The surface that the binder covers is mostly greasy, with a few polar and charged side chains around it. It belongs to the Dam-replacing domain protein, a bacterial protein that may be represented here by just one of its domains. The binder is a nanobody, a single antibody domain that reaches its target through three loops, CDR1, CDR2 and CDR3. Structures and binding effects alike were computed, so they are best read as reasonable guesses, not laboratory measurements.

Target sequence: MEVEKRGWTLDVLQVVQSLGKMEFTLADVYAHAGSLAKLHPHNRHVRDKIRQQLQVLRDMGLLEFLGGGSYRLP

Starting binder sequence: QVQLVESGGGLVQAGDSLRLSCAASGRGFSIYDVGWFRQAPGKERERVASIEVIGGSTDYADSVKGRFTISRDNAKRTLYLQMNTLKPEDTAVYYCAARLLSGVPYWGQGTQVTVSS

Predicted complex (target, then binder):
């Protein structure tokens, strides 16, 4: 649903913010997959969704992909 | 911790334009909600304009709508306020603010804007 999709982007961004790091890894975000699953109980593919939402954040200019599952805040 | 420094304030005549800048230190500016606030002597600080981090939606106080334009440049880590058709009522200290989605705002020290009639 469109509303649930918007909530995902905000929730993944909040996880990224909570890391307190200027560079972080996919594993850093996956450590919060349980929390994201509780917020989105209809989604059975949380890790795939996390990767998808990190791409959305990159496309918005909010983060950079360094490759190999590494990310950086511009 | 983000640090914010405003510049571009000054004394201008009614009807003039002025552009404020807010430089953010370090990485991470891109993930903040940002905004400009102002405070006149003896008054409460009020929101002037803001940009949401997700989607980039802008919002303006009614008193400045159509005259002020907020923008951000994440590559330069800078927030701007273009102020056109200035009025004496716009006289205030202008503050840049940045906030994480569940955090309290970080504030700059402010820049004075004085609009004479």
């Amino acid at each position: 649903m469109e509303v649930e999709k918007r909530g995902w982007t905000l929730d993944v961004l909040q996880v990224v913010q909570s890391l307190g790091k200027m560079e972080f890894t996919l594993a850093d975000v996956y450590a919060h997959a349980g929390s994201l699953a509780k917020l989105h109980p209809h989604n059975r593919h949380v890790r795939d969704k996390i990767r998808q939402q990190l791409q959305v954040l990159r496309d918005m200019g909010l983060l950079e992909f360094l490759g190999g599952g590494s990310y950086r805040l511009p | 911790q983000v640090q914010l420094v405003e510049s571009g304030g000054g004394l201008v005549q009614a009807g003039d334009s002025l552009r404020l800048s807010c430089a953010a230190s370090g990485r991470g500016f891109s993930i903040y909600d940002v905004g400009w606030f102002r405070q006149a002597p003896g008054k409460e600080r009020e929101r002037v304009a803001s940009i949401e981090v997700i989607g980039g939606s802008t919002d303006y106080a009614d008193s400045v709508k159509g005259r002020f334009t907020i923008s951000r440049d994440n590559a330069k880590r800078t927030l701007y306020l273009q102020m056109n058709t200035l009025k004496p009522e716009d006289t205030a200290v202008y503050y840049c603010a940045a906030r994480l989605l569940s955090g309290v705002p970080y504030w700059g020290q402010g820049t004075q804007v004085t609009v004479s009639s």

Residues are numbered sequentially along each chain, not by an antibody scheme.

The target's patch combined helix residues L10, L13, Q14, Q17 and M60 with loop residues M22, L62, L73 and P74, and the strand residue R72. In the starting model, the binder's CDR1 did much of the work. R27 lay against M22, R72 and P74, and its side chain hydrogen-bonded to the backbone of L73, despite the like charge of R72 nearby. G28 shared a backbone-to-backbone hydrogen bond with P74, S30 sat by L62 and P74, and I31 filled a space among L13, Q17, L62 and L73. From CDR2, V53 and I54 covered L13 and its greasy neighbours. From CDR3, L101 nestled among L10, L13, Q14 and Q17, while L100 touched only Q17. This design was the first baseline.

### Variant 1: L100->G

The first swap, L100->G, was in the binder's CDR3. L100 rested against the target's Q17 and nothing else, so a large greasy side chain had only a polar partner.

With L100->G introduced, the predicted affinity of the binder for the target rose. G100 kept only a slight contact with Q17. Elsewhere, the binder's R27 gained a salt bridge with the target's E64 and a contact with L73, and Y32 now touched Q17. S30 lost its hydrogen bond to the backbone of L62 and its closer contacts. A likely reason is that a bulky greasy residue was poorly matched to Q17. The glycine was carried forward in the new baseline.

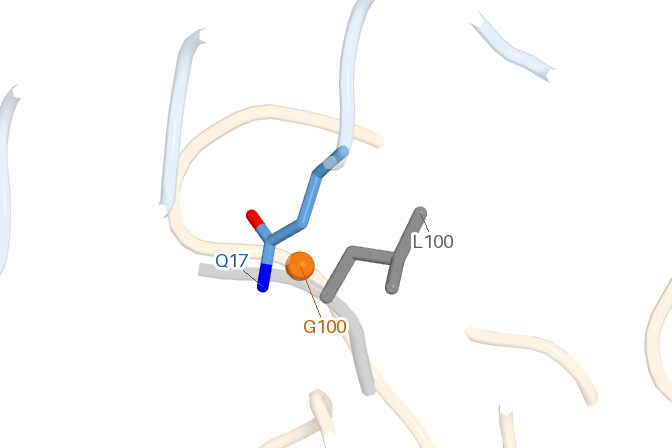
Close-up of L100->G beside the target's Q17, with the old side chain in gray, the new one in orange and the target's residues in blue. Only one of the repeated predictions is pictured each time, with dashes for its possible hydrogen bonds; the text counts only contacts that most of the models share.

### Variant 2: Y32->F and G100->L

This variant paired Y32->F in CDR1 with G100->L in CDR3, the second restoring the original leucine. In the baseline, Y32 lay against the target's Q17, and G100 only grazed that same residue.

Now, when it comes to Y32->F with G100->L, predicted binding to the target got far worse. F32 had no steady contact with the target, while L100 settled back against Q17. S30 regained its hydrogen bond to L62's backbone, but R27 lost its salt bridge with E64, and S102 lost a hydrogen bond to Q14. The lost charge pairing may account for part of the drop, though the two swaps cannot be separated. The baseline stayed as it was.

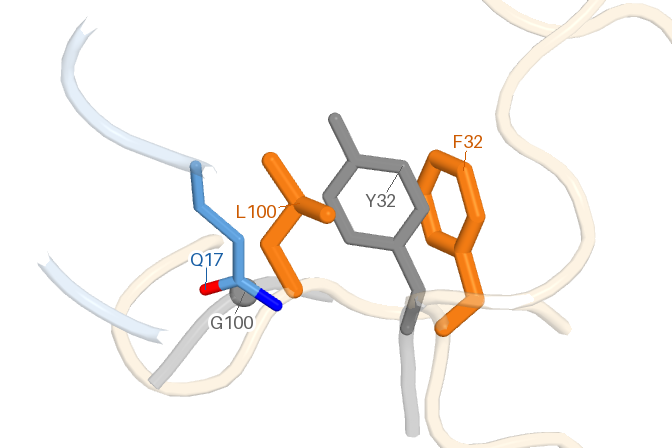
Close-up of G100->L and Y32->F, with the target's Q17.

### Variant 3: R27->K and L101->M

Here R27->K in CDR1 was combined with L101->M in CDR3. R27 paired with the target's E64, touched M22, R72, L73 and P74, and hydrogen-bonded to L73's backbone. L101 sat against L10, L13 and Q14, with its own backbone hydrogen-bonded to Q17.

According to the prediction, the R27->K and L101->M variant bound the target far worse than the baseline. The model did not settle on a trustworthy placement, so no new contacts can be read. Lysine keeps arginine's positive charge and methionine is still greasy, so broad chemical similarity was apparently not enough. Which swap did more harm is unknown, and neither was kept.

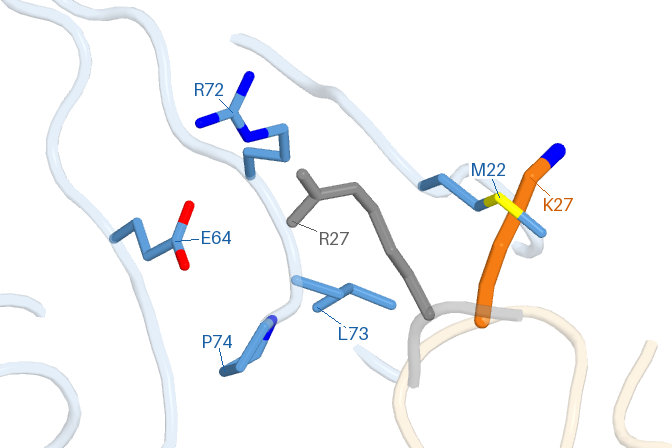
Close-up of R27->K, with the variant laid onto the earlier design's pose and the target's M22, E64, R72, L73 and P74 shown.

### Variant 4: I31->L

I31->L exchanged one greasy CDR1 side chain for another of the same size but different branching. I31 touched the target's L13, Q17, L62 and L73, and its backbone hydrogen-bonded to Q17.

With I31->L, predicted binding weakened greatly. No reliable placement emerged for the variant, so its contacts cannot explain the loss. At most, the result hints that the shape of this side chain matters as well as its greasiness. The baseline kept I31.

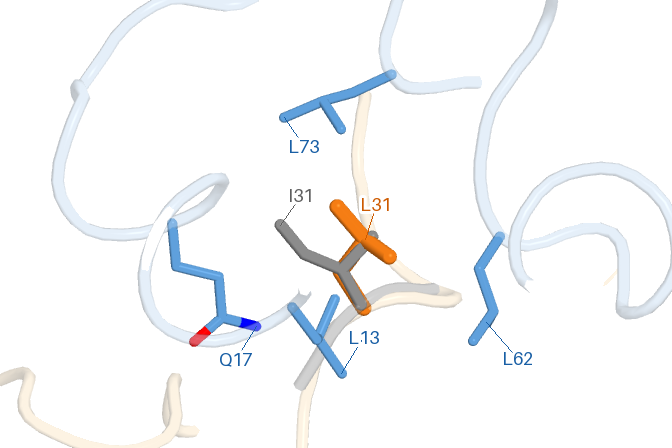
Close-up of I31->L, with the target's L13, Q17, L62 and L73.

### Variant 5: G28->R

G28->R put a long, charged side chain where CDR1 had none. G28 met the target through its backbone, which shared a hydrogen bond with the backbone of P74.

With G28->R introduced, the predicted affinity of the binder for the target fell sharply. Again the model gave no dependable position from which to read contacts. Size is a plausible reason: glycine is the smallest residue, and a backbone meeting at close range may leave little room for arginine. G28 stayed in the baseline.

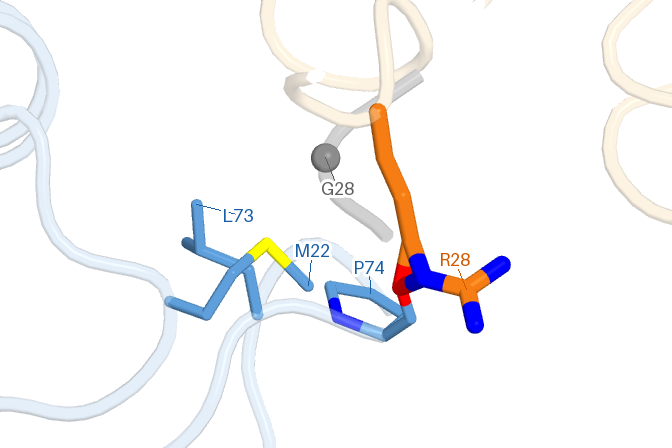
Close-up of G28->R, with the target's M22, L73 and P74.

### Variant 6: S30->A

S30->A removed a hydroxyl group from CDR1. In the current baseline, S30 made only light contact with the target's G61, L62 and P74, having lost its earlier hydrogen bond.

Now, when it comes to S30->A, predicted binding to the target got better. A30 made the same light contacts with the same three residues, so the contact pattern itself does not account for the gain. One possible reason is polarity: alanine has no hydroxyl group to leave unsatisfied beside greasy L62 and P74. The new baseline carried A30 along with G100.

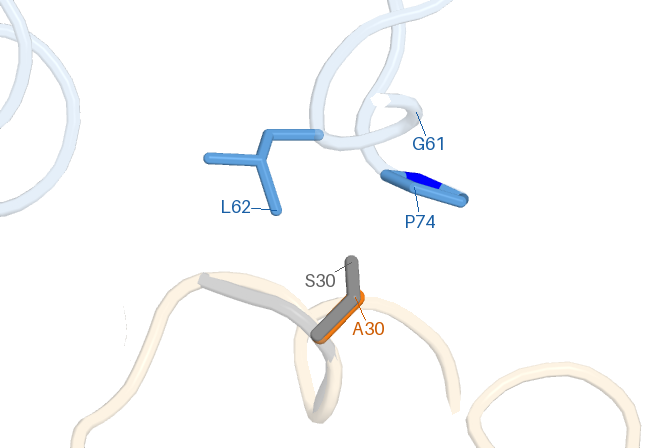
Close-up of S30->A, with the target's G61, L62 and P74.

### Variant 7: R27->K and G100->P

R27->K returned, this time with G100->P in CDR3. R27 still held its salt bridge with the target's E64, its hydrogen bond to L73's backbone and its contacts with M22, R72, L73 and P74. G100 lightly met Q17.

According to the prediction, the R27->K and G100->P variant bound the target worse than the baseline. K27 now lay against G20 and had lost all of arginine's former partners. P100 met Q17 as lightly as glycine had, L101 gained a contact with Q17, and S102 lost its hydrogen bond to Q14. The missing salt bridge is a likely contributor, but the proline may have played a part too. The baseline did not change.

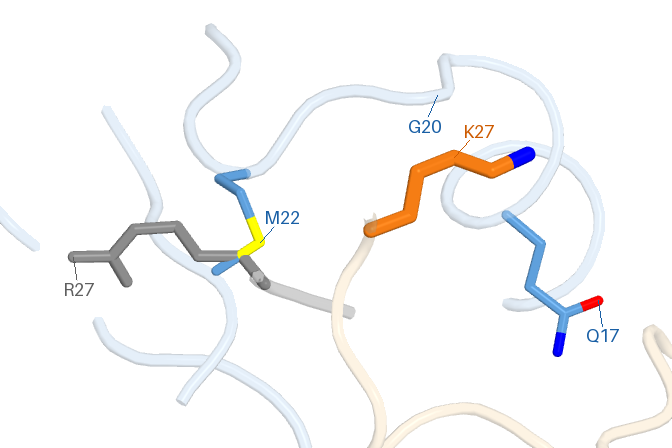
Close-up of R27->K, with the old binder laid onto the new pose and the target's Q17, G20 and M22 shown.

### Variant 8: I31->L

I31->L was tried again, now in the baseline carrying G100 and A30. I31 had the same partners as before: L13, Q17, L62 and L73, plus the backbone hydrogen bond to Q17.

With I31->L, predicted binding weakened greatly. This time the contacts could be read. L31 kept every one of those partners and added P74, while Y32 lost its contact with Q17. A count of neighbours would not have foretold so large a drop, and the contacts leave it largely unexplained. I31 remained.

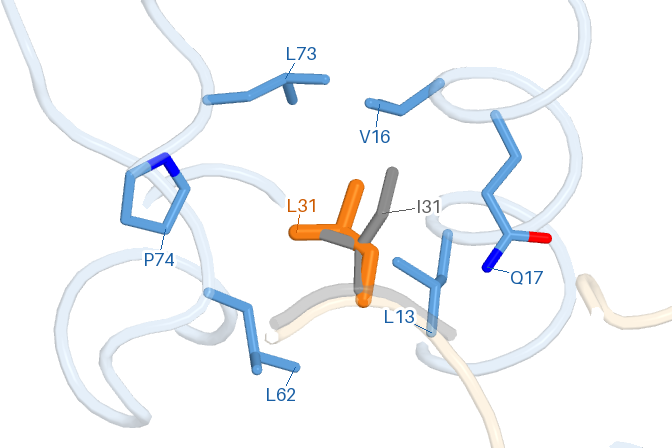
Close-up of I31->L, with the target's L13, V16, Q17, L62, L73 and P74.

### Variant 9: A30->Q and L101->P

A30->Q placed a longer, polar side chain in CDR1, and L101->P changed the central greasy residue of CDR3. A30 lightly touched the target's G61, L62 and P74. L101 covered L10, L13 and Q14 and held Q17 through its backbone.

With A30->Q and L101->P introduced, the predicted affinity of the binder for the target fell sharply. Q30 rested against P74, but P101 had only faint contact with Q17 and S18. S102 also lost its hydrogen bond to Q14. Proline has no backbone hydrogen to donate, which may have made position 101 harder to satisfy, though the glutamine could have contributed. Both swaps were dropped.

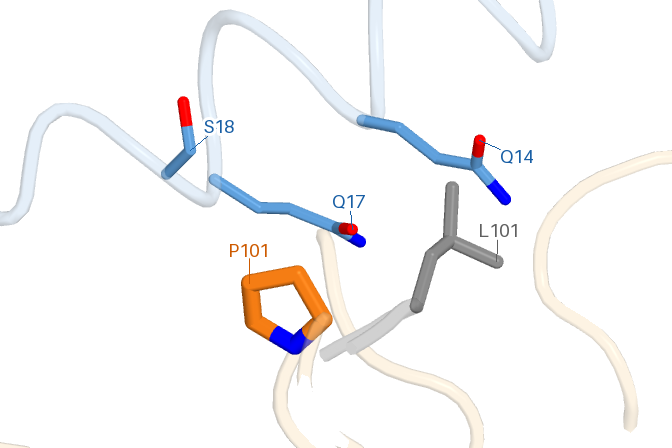
Close-up of L101->P, with the old binder laid onto the new pose and the target's Q14, Q17 and S18 shown.

### Variant 10: Y32->S and L101->F

Y32->S shortened a CDR1 side chain, while L101->F enlarged one in CDR3. Y32 leaned on the target's Q17. L101 occupied its usual place by L10, L13 and Q14, with its backbone bonded to Q17.

Now, when it comes to Y32->S with L101->F, predicted binding to the target got far worse. The model offered no placement firm enough to interpret. Serine is too small to replace tyrosine's broad ring, and phenylalanine may be too bulky for leucine's place, but the pairing leaves both ideas open. The baseline was untouched.

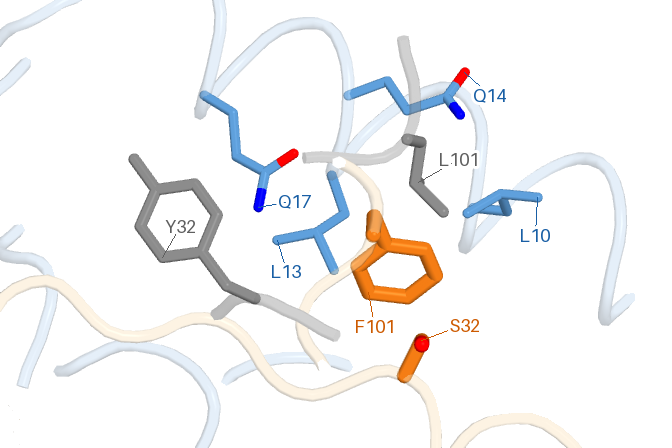
Close-up of L101->F and Y32->S, with the target's L10, L13, Q14 and Q17.

### Variant 11: I54->S

I54->S was a single swap in CDR2, from greasy to small and polar. I54 touched three greasy helix residues of the target: L10, L13 and M60.

According to the prediction, the I54->S variant bound the target worse than the baseline. S54 held no steady contact with the target. The likely reason is simple: serine is smaller and more polar, so it could not replace isoleucine's greasy contacts. I54 was retained.

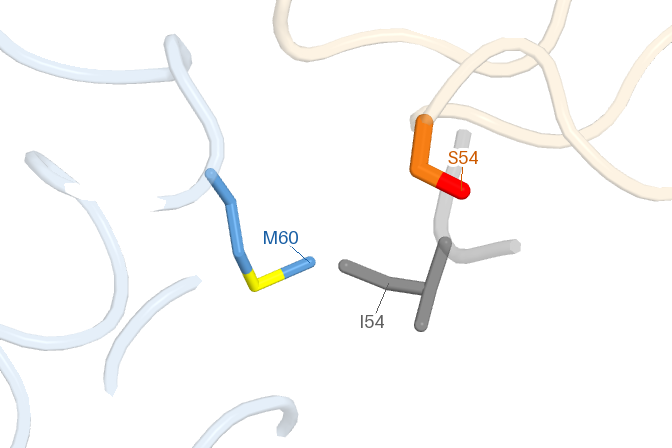
Close-up of I54->S, with the old binder laid onto the new pose and the target's M60 shown.

### Variant 12: G28->W

G28->W tested a large aromatic side chain in CDR1. As before, G28 contributed a backbone-to-backbone hydrogen bond with the target's P74.

With G28->W, predicted binding weakened greatly. W28 gained contact with M22, but the hydrogen bond with P74 was gone. R27 also lost its salt bridge with E64 and its contact with P74, and I31 no longer reached L13. Tryptophan's bulk probably disturbed this close-fitting stretch, at a cost greater than one new greasy contact could repay. The glycine stayed.

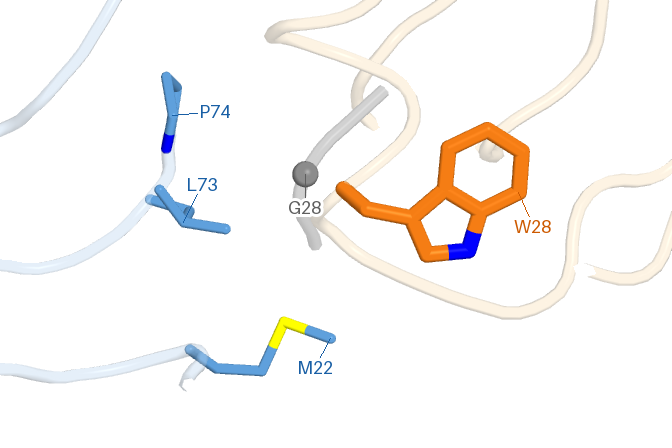
Close-up of G28->W, with the target's M22, L73 and P74.

### Variant 13: I54->L and L101->T

I54->L kept a greasy side chain in CDR2, while L101->T brought a shorter, more polar one into CDR3. I54 covered the target's L10, L13 and M60. L101 touched L10, L13 and Q14, with its backbone hydrogen-bonded to Q17.

With I54->L and L101->T introduced, the predicted affinity of the binder for the target held about steady. L54 kept its three partners and added T9. T101 kept L10 and the backbone bond to Q17, and its side chain hydrogen-bonded to Q14 and Q17. Those polar bonds may have offset the lost greasy contact, though the effects of the two swaps could also have cancelled. Neither was carried forward.

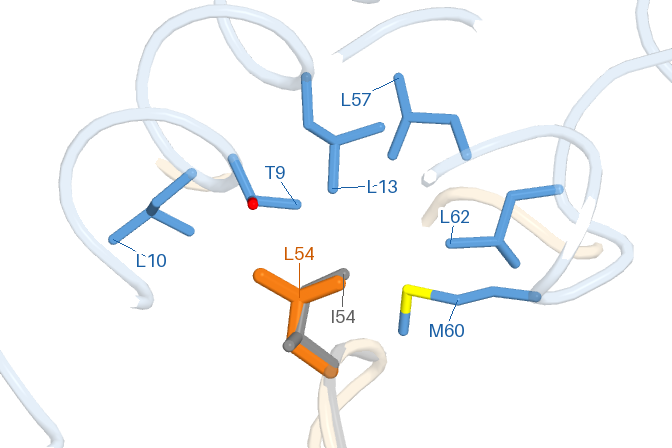
Close-up of I54->L, with the target's T9, L10, L13, L57, M60 and L62.

### Variant 14: R27->I

R27->I tested position 27 alone, replacing a charged side chain with a greasy one. R27 had its salt bridge with the target's E64, its hydrogen bond to L73's backbone and contacts with M22, R72, L73 and P74.

Now, when it comes to R27->I, predicted binding to the target got far worse. I27 only brushed M22, and the neighbouring G28 lost its backbone hydrogen bond with P74. Isoleucine carries no charge, so it could not pair with E64, and that is the most likely reason. R27 stayed in the baseline.

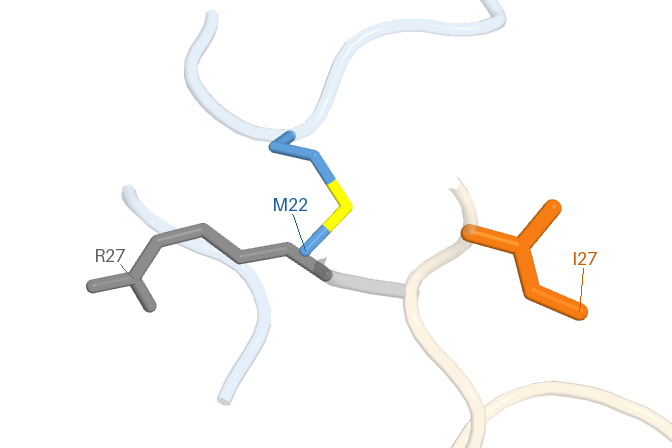
Close-up of R27->I, with the old binder laid onto the new pose and the target's M22 shown.

### Variant 15: G100->A and P105->T

Both swaps, G100->A and P105->T, were in CDR3. G100 had slight contact with the target's Q17, while P105 had no steady contact with the target at all.

According to the prediction, the G100->A and P105->T variant bound the target better than the baseline. A100 touched Q17 as slightly as glycine had, T105 still met nothing on the target, and S102 lost its hydrogen bond to Q14. These contacts do not explain the gain, nor do they show which swap produced it. Both entered the new baseline, alongside A30.

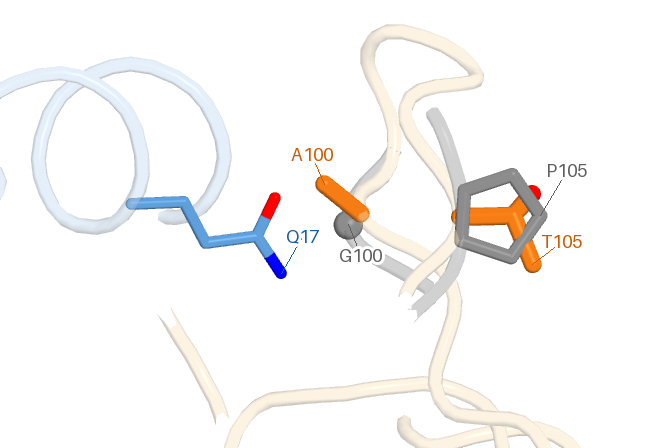
Close-up of G100->A and P105->T, with the target's Q17.

### Variant 16: A30->K and S102->G

A30->K added a long, charged side chain to CDR1, and S102->G removed a small polar one from CDR3. A30 now sat against the target's P74, and S102 had light contact with Q14 and Q17.

With A30->K and S102->G, predicted binding weakened greatly. The binder shifted on the target. K30 had only slight contact with Q17 and L62, G102 just met Q14, and I31 lost its hold on L13. A charged lysine is a poor match for a greasy neighbourhood, which may be part of the reason, but the second swap prevents a firm verdict. The baseline kept A30 and S102.

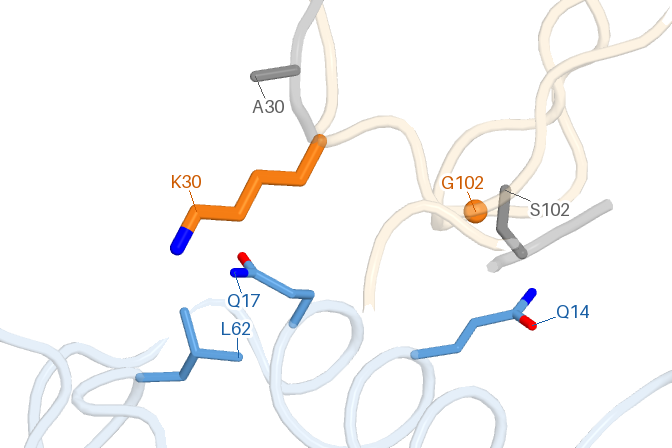
Close-up of A30->K and S102->G, with the old binder laid onto the new pose and the target's Q14, Q17 and L62 shown.

### The best design

The best design was therefore the baseline set by variant 15. It differs from the start by S30->A, L100->A and P105->T, and its predicted binding was far better than that of the starting design.

Final binder sequence: QVQLVESGGGLVQAGDSLRLSCAASGRGFAIYDVGWFRQAPGKERERVASIEVIGGSTDYADSVKGRFTISRDNAKRTLYLQMNTLKPEDTAVYYCAARALSGVTYWGQGTQVTVSS

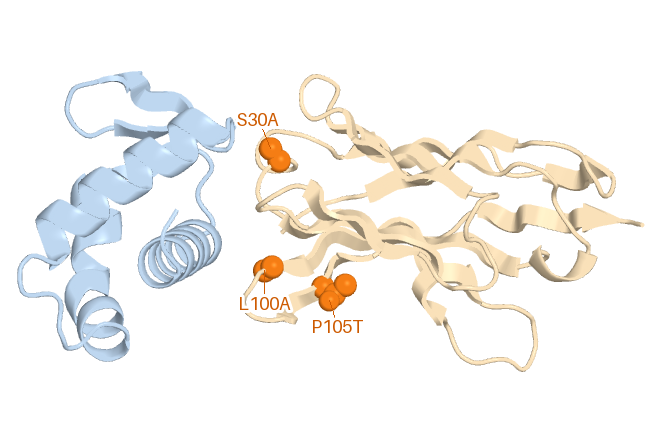
The whole final complex, with the target in pale blue, the binder in pale orange and the side chains that differ from the start as orange spheres.

### What this target wants from a binder

The predictions favor a CDR1 that fits closely and keeps its charge in one place. Position 27 wants arginine, which pairs with the target's E64 and reaches L73. Isoleucine failed there alone, and lysine fared poorly in two pairings. Position 28 wants glycine, since both large replacements were predicted to be far worse. Position 30 favors small, nonpolar alanine; glutamine and lysine did badly there, though each came with another swap. Position 31 wants isoleucine specifically, for reasons the contacts do not reveal. Tyrosine at 32 looks worth keeping, but it was only ever changed alongside something else.

In CDR2, position 54 needs a greasy side chain against L10, L13 and M60. Serine was worse, while leucine was tolerated in a pairing. V53, which touches L13 and L62, was never tested.

In CDR3, position 100 favors a small residue over leucine. Leucine at 101 is a sound choice, and threonine may be acceptable, but every swap there was paired. The benefit of threonine at 105 is unresolved. Above all, the predictions advise against bulk at position 28, against losing the charge at 27, and against judging a swap by its number of contacts alone.